User: The target is a DH domain-containing protein from Thoracicalcarea.

Target sequence: MEMVNATDARYRLTECLLAGERRYLASVRSLEHVYGTPLRKLSSISAEEHRQLFTGIQPVCSVSAMLISKLESTLDTWDSETTRVGGLFSKQLIHQYEEYLKFHQTARRLYRQKQATDEEFVEFCRLRRGAAKHTLDALLLLPIPSDGDILTPQLMLSNMLWPAI

Starting minibinder: MSERDKRAIELFSLMQADAIRIMKLYNQMFNYPEGSPEAKEKMRQIKETIDEMADLAEELAEV

Model: Every structure and binding outcome here comes from computation, with nothing measured in an experiment.

User: Round one is V63L. The binder's terminal Val63 only grazes target Arg84. What happens?

Model: Predicted binding is essentially unchanged, so the starting design remains the current lead. Leucine also just skims Arg84, and its extra carbon seems to find little to cover.

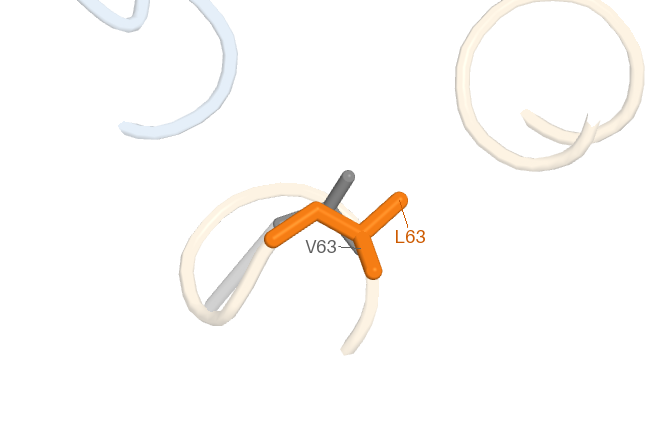
V63L, with no target residue near enough to draw; close-ups show old side chains in gray, new ones in orange and target residues in blue. The close-ups each come from a single predicted structure, whose polar contacts are dashed; the text counts only contacts that most of the models share.

User: What about I50R? Ile50, in the binder's second helix, rests against target Glu98.

Model: This is predicted to bind much more weakly and is dropped. No reliable bound arrangement emerges. Arginine might seem a natural partner for glutamate, but the site probably needs a nonpolar side chain more than a positive charge.

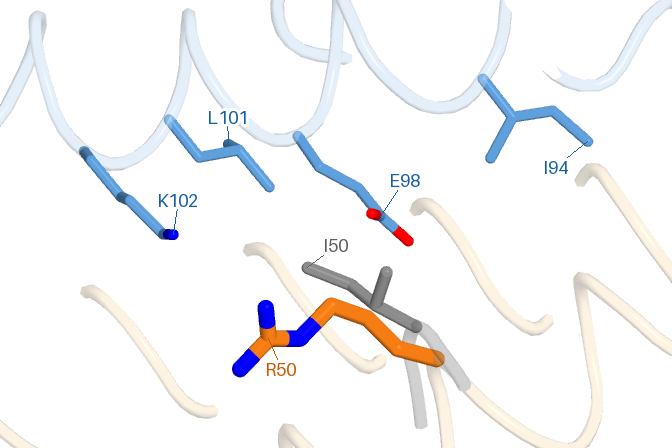
I50R beside target Ile94, Glu98, Leu101 and Lys102.

User: And R4Q? Arg4, in the binder's first helix, lies against target Arg84, another positive residue.

Model: No real change in binding is expected, and the current lead stays. Gln4 meets Arg84 only faintly, so any relief from repulsion may be offset by lost contact.

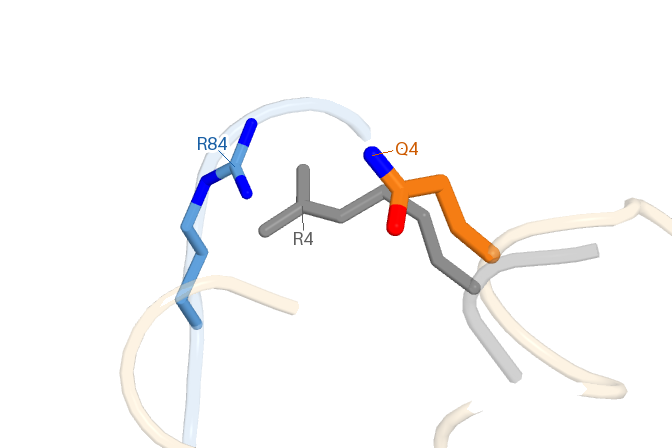
R4Q beside target Arg84.

User: Next is A57R. Ala57, in the binder's second helix, lightly brushes target Phe89 and Ile94.

Model: The mutation is expected to hurt and is not kept. The binder cannot be placed with confidence, perhaps because a long, charged side chain fits poorly beside these hydrophobic residues.

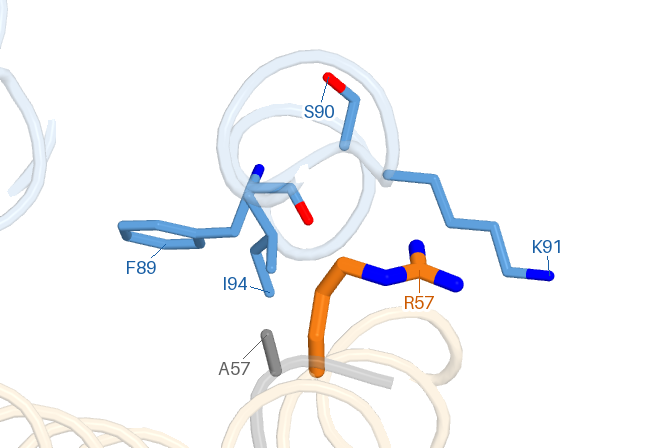
A57R among target Phe89, Ser90, Lys91 and Ile94.

User: How do I9V and E58A fare together? Binder Ile9 leans on target Trp162, and binder Glu58 forms a salt bridge with target Lys91.

Model: Predicted binding stays about level, and neither is adopted. Val9 keeps Trp162 and adds target Ile165, while Ala58 gives up the salt bridge. Either that bridge matters little or the two effects cancel.

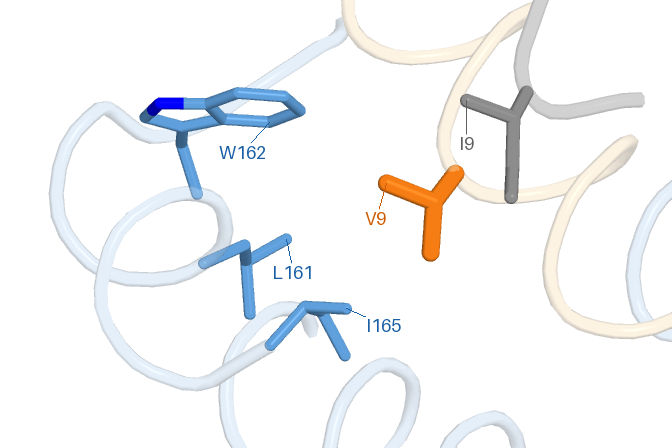
I9V near target Leu161, Trp162 and Ile165.

User: What of A57T with E62D? Binder Ala57 skims target Phe89 and Ile94, and binder Glu62 has no consistent partner.

Model: The pair is predicted to boost binding and becomes the current lead. Thr57 nestles against target Phe89, Ser90 and Ile94, while Asp62 grazes target Arg84. Elsewhere, binder Arg4 hydrogen-bonds to the backbone of target Ser80, and binder Asp5 forms a salt bridge with target Arg10. Threonine plausibly fills a small gap left by alanine, though the two mutations' shares cannot be separated.

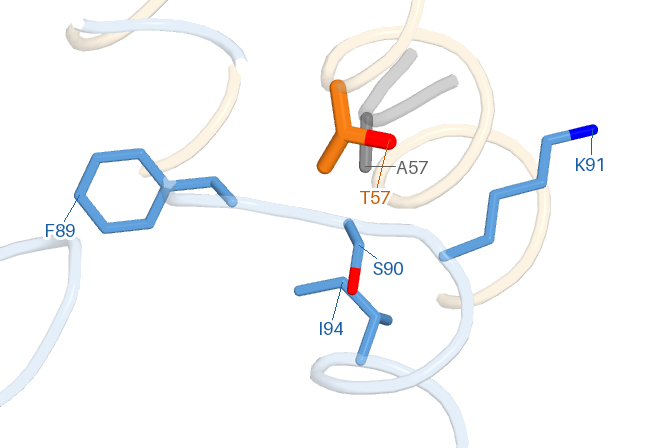
A57T among target Phe89, Ser90, Lys91 and Ile94.

User: Then T57W, replacing the threonine that sits against target Phe89, Ser90 and Ile94?

Model: Binding is predicted to diminish sharply, so Thr57 stays. Trp57 contacts target Phe89 and Leu93 and hydrogen-bonds to the Phe89 backbone, but the binder docks differently. Its Phe12 leaves target Leu157, and its Lys47 loses a salt bridge with target Glu98. Together with the arginine result, this suggests there is room only for a small side chain.

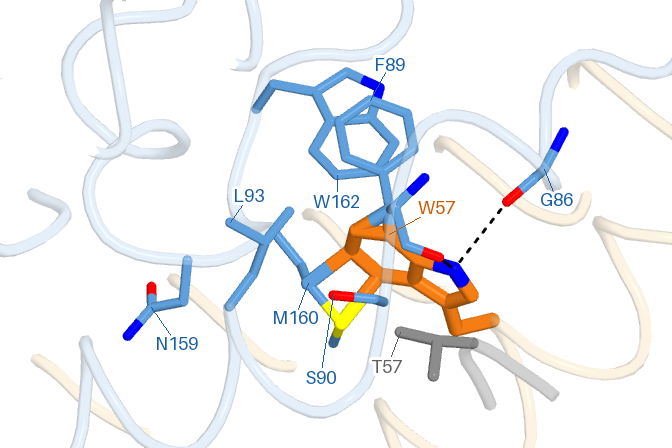
T57W with nearby target residues including Gly86, Phe89, Ser90 and Leu93.

User: What does M15V do? Met15, in the binder's first helix, has just a glancing contact with target Gln154.

Model: It is predicted to bind more weakly, and methionine is retained. Val15 makes no lasting contact, and binder Arg4 loses its hydrogen bond to target Ser80. Valine is shorter and less suited to helices, and either could contribute.

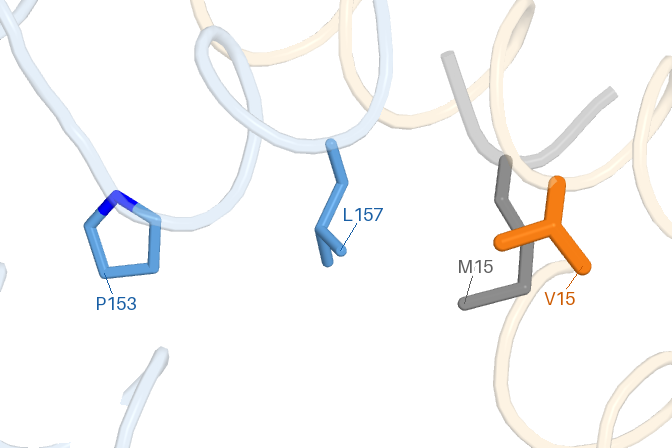
M15V near target Pro153 and Leu157.

User: Now M23D with Y26H. Binder Met23 lies on target Pro145 and Ser146. Binder Tyr26 contacts target Leu101, His104, Gln105 and Ile144, hydrogen-bonding to His104 and the Gln105 backbone.

Model: Together they are expected to help, and both enter the current lead. Asp23 only brushes Ile144 and Pro145. His26 keeps Leu101, His104 and Gln105, including the His104 hydrogen bond. Binder Ile22 now meets target Tyr97 and Leu101, and binder Phe30 reaches Gln105, although some polar contacts elsewhere disappear. Smaller side chains may let the first helix settle closer, but neither mutation is tested alone.

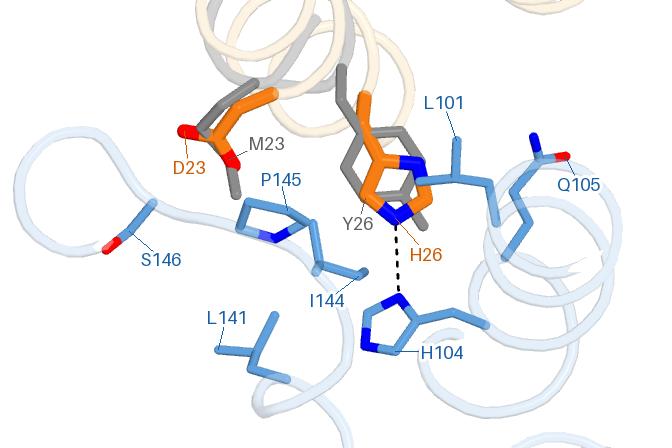
Y26H and M23D near target Leu101, His104, Gln105, Ile144, Pro145 and Ser146.

User: How about Q16M and K47N? Binder Gln16 rests on target Ile150, and binder Lys47 has a salt bridge to target Glu98.

Model: This design is predicted to bind far more weakly and is set aside. Met16 contacts target Gln154, Leu155 and Leu157, Asn47 finds no regular partner, and the binder moves, parting its Ile50 from target Tyr97. The lost bridge, methionine favoring a different hydrophobic patch, or both could be responsible.

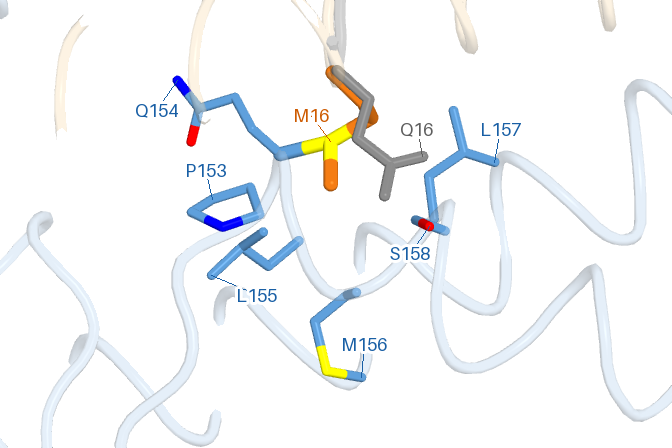
Q16M near target Gln154, Leu155 and Leu157, with the old binder overlaid on the new pose.

User: And M43I? Met43, in the binder's second helix, makes only faint contact with target Gln105.

Model: Tighter binding is predicted, so Ile43 joins the current lead. It touches Gln105 just as lightly, and the gain in contact is far away, between binder Arg4 and target Arg84. The contacts offer no clear explanation.

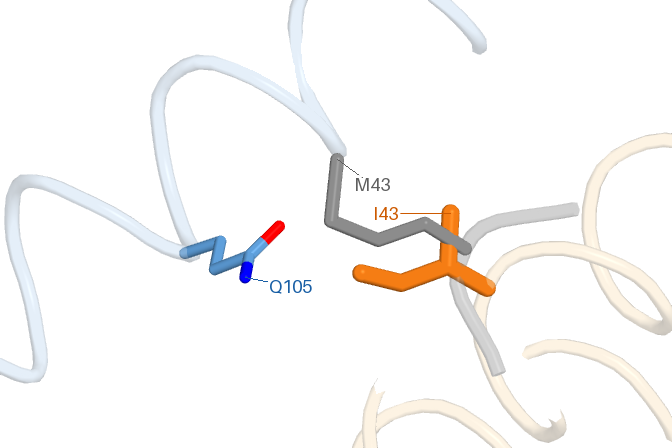
M43I beside target Gln105.

User: What happens with F12P and A54M? Binder Phe12 presses against target Phe89 and Leu157, and binder Ala54 against target Lys91.

Model: They are expected to hurt, and both are discarded. Met54 spreads over target Lys91, Ile94 and His95, but Pro12 holds no contact, and binder Thr57 loses Phe89. Proline is the likelier cause, since it removes an aromatic ring and disrupts helical hydrogen bonding, though its effect is not isolated.

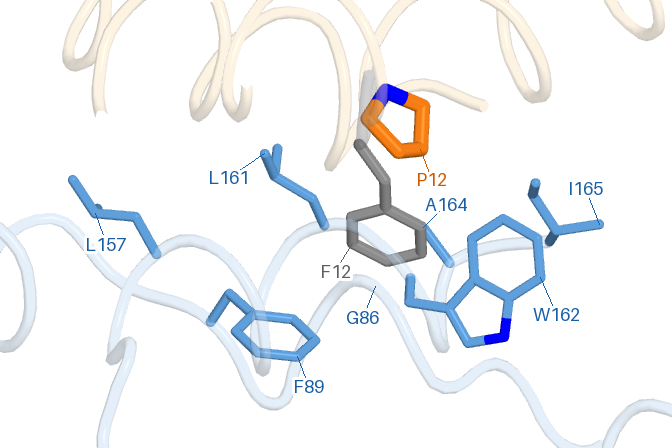
F12P with nearby target residues including Phe89, Leu157 and Trp162.

User: Next comes L60S. Leu60, late in the binder's second helix, covers target Gly86.

Model: The swap is predicted to diminish binding, so leucine stays. Ser60 scarcely reaches Gly86, and the backbones of binder Met29 and Tyr32 lose hydrogen bonds to target Arg109. Glycine leaves an open spot that leucine can probably fill better than small, polar serine.

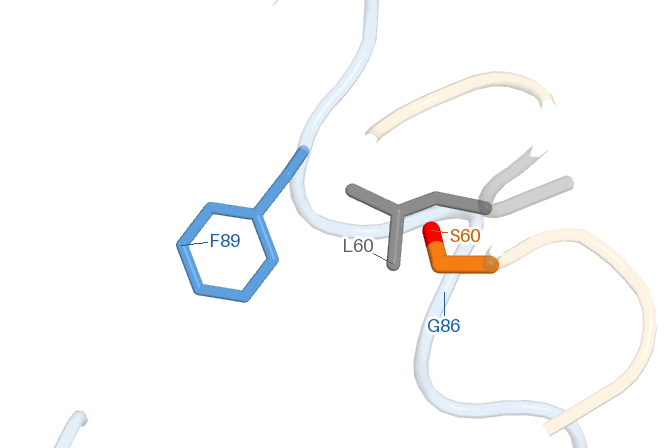
L60S beside target Gly86 and Phe89.

User: What about D5W with I20H? Binder Asp5 grazes target Arg10 and Trp162, and binder Ile20 grazes target Asp147.

Model: Weaker binding is predicted, and the current lead is unchanged. Trp5 lies against target Arg10 and Leu161, and His20 against Asp147, so added contact alone is not enough. Losing a negative charge near Arg10 may cost something, but either mutation could be at fault.

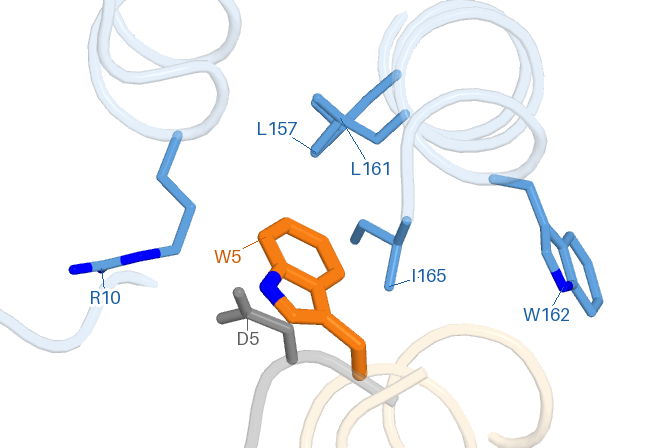
D5W near target Arg10, Leu157, Leu161, Trp162 and Ile165.

User: And A19F? Ala19, midway along the binder's first helix, touches target Pro145.

Model: This is expected to help and is carried into the current lead. Phe19 keeps Pro145 and adds target Tyr97, while binder Arg4 regains its hydrogen bond to target Ser80. Aromatic rings pair well with both proline and tyrosine, so phenylalanine likely fills the space between them.

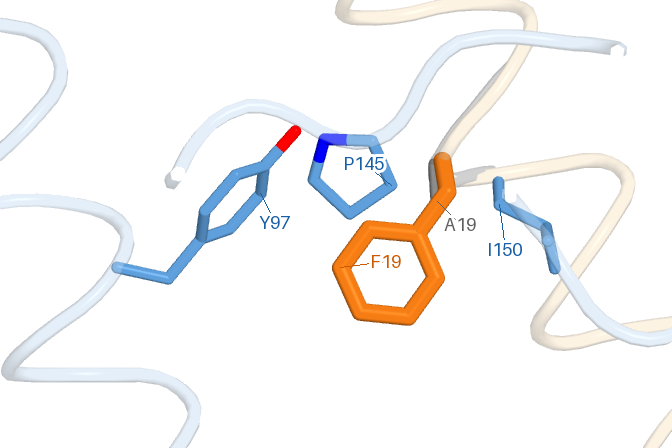
A19F among target Tyr97, Pro145 and Ile150.

User: What does F19R do to that ring's place between target Tyr97 and Pro145?

Model: It is predicted to bind more weakly, so Phe19 remains. Arg19 retains Pro145 but loses Tyr97, and binder Ile20 comes away from target Asp147. Length apparently cannot substitute for a flat, nonpolar ring.

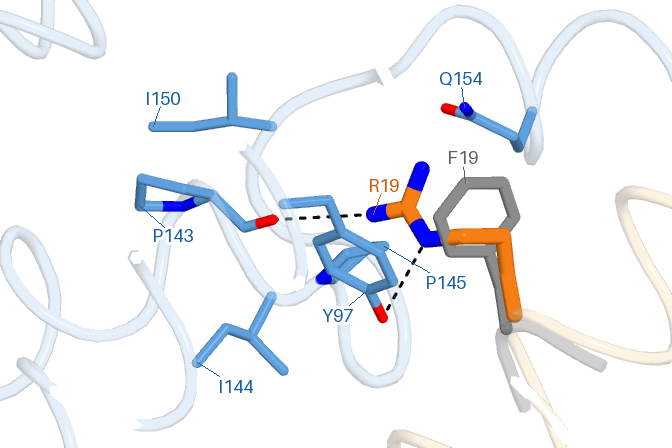
F19R with nearby target residues including Tyr97, Pro145 and Ile150.

User: How about F19A with V63L? Binder Phe19 contacts target Tyr97 and Pro145, and binder Val63 now shares a backbone hydrogen bond with target Val85.

Model: The combination is expected to hurt and is not adopted. Ala19 hardly reaches either partner, and Leu63 loses the backbone bond, merely brushing target Arg84. Since V63L made little difference earlier and this reverses A19F, the missing ring is probably the main cause.

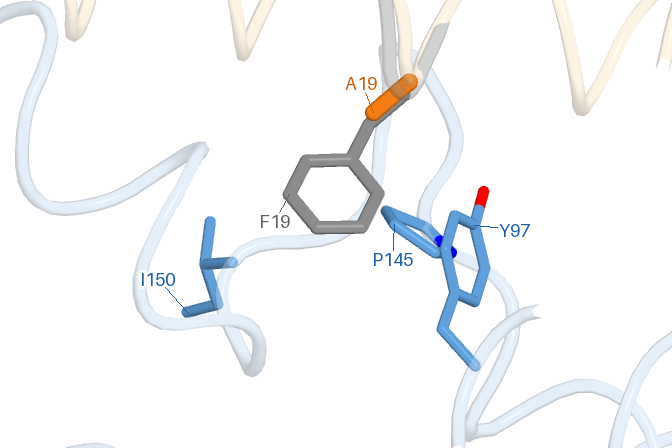
F19A among target Tyr97, Pro145 and Ile150.

User: And I50A with E58Q? Binder Ile50 sits against target Tyr97 and Glu98, and binder Glu58 has its salt bridge to target Lys91.

Model: These are predicted to diminish binding greatly and are dropped. No dependable complex emerges. Removing Glu58's charge was tolerated alongside I9V, whereas replacing Ile50 was very costly on its own, so the loss of isoleucine's nonpolar bulk is the stronger suspect.

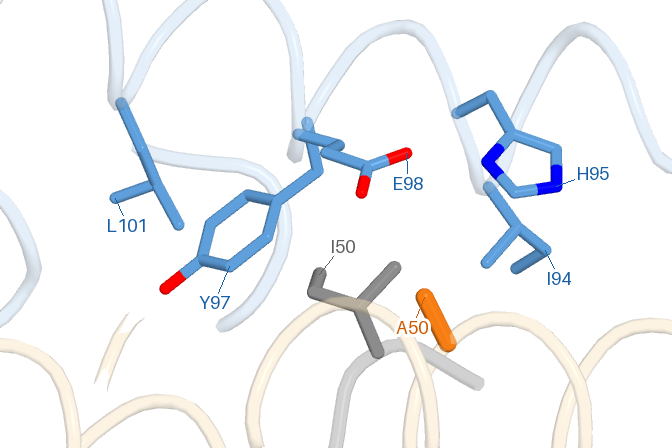
I50A near target Ile94, His95, Tyr97, Glu98 and Leu101.

User: Which design comes out best overall?

Model: The one carrying A19F, M23D, Y26H, M43I, A57T and E62D. It is predicted to bind much more tightly than the starting design, with a confidently modelled interface.

Its sequence: MSERDKRAIELFSLMQADFIRIDKLHNQMFNYPEGSPEAKEKIRQIKETIDEMADLTEELADV

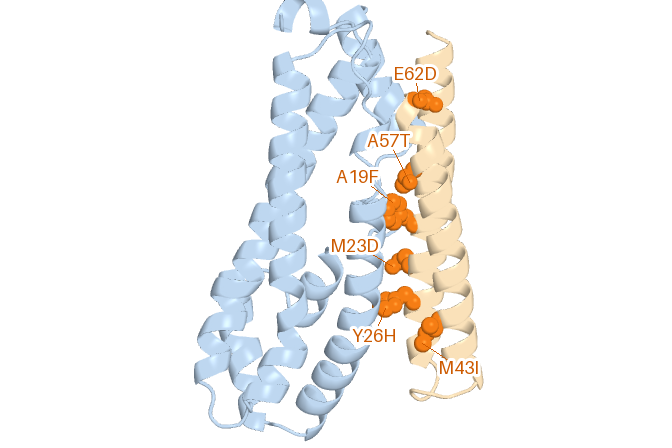
The final complex, with the target in pale blue, the binder in pale orange and side chains that differ from the start as orange spheres.

User: So what does this target want from a binder?

Model: The predictions favor nonpolar side chains of the right size along the target's Phe89, Ile94, Tyr97 and Leu101. On the binder's second helix, that means Ile50 against Tyr97 and Glu98, Met53 against Ile94 and Tyr97, and Leu60 over Gly86 and Phe89. Between them, position 57 suits a compact residue such as threonine.

On the binder's first helix, they favor an aromatic ring at 19, spanning target Tyr97 and Pro145. Binder Phe12 and Met15 meet target Phe89, and binder Ile22 meets Tyr97 and Leu101. Further along, binder His26 hydrogen-bonds to target His104, and binder Phe30 rests against target Arg108 and Arg109. His26 is supported only together with Asp23, and Thr57 with Asp62, while Ile43 is favored for unclear reasons. Binder positions 4 and 63 tolerate the modest changes tried singly, and the salt bridge from binder Glu58 to target Lys91 may be dispensable.

The predictions argue against arginine at binder positions 19, 50 or 57, tryptophan at 57, and shrinking the side chains at 15, 19 or 60. Paired mutations also caution against alanine at 50, proline at 12, and changes like Q16M with K47N that displace the binder.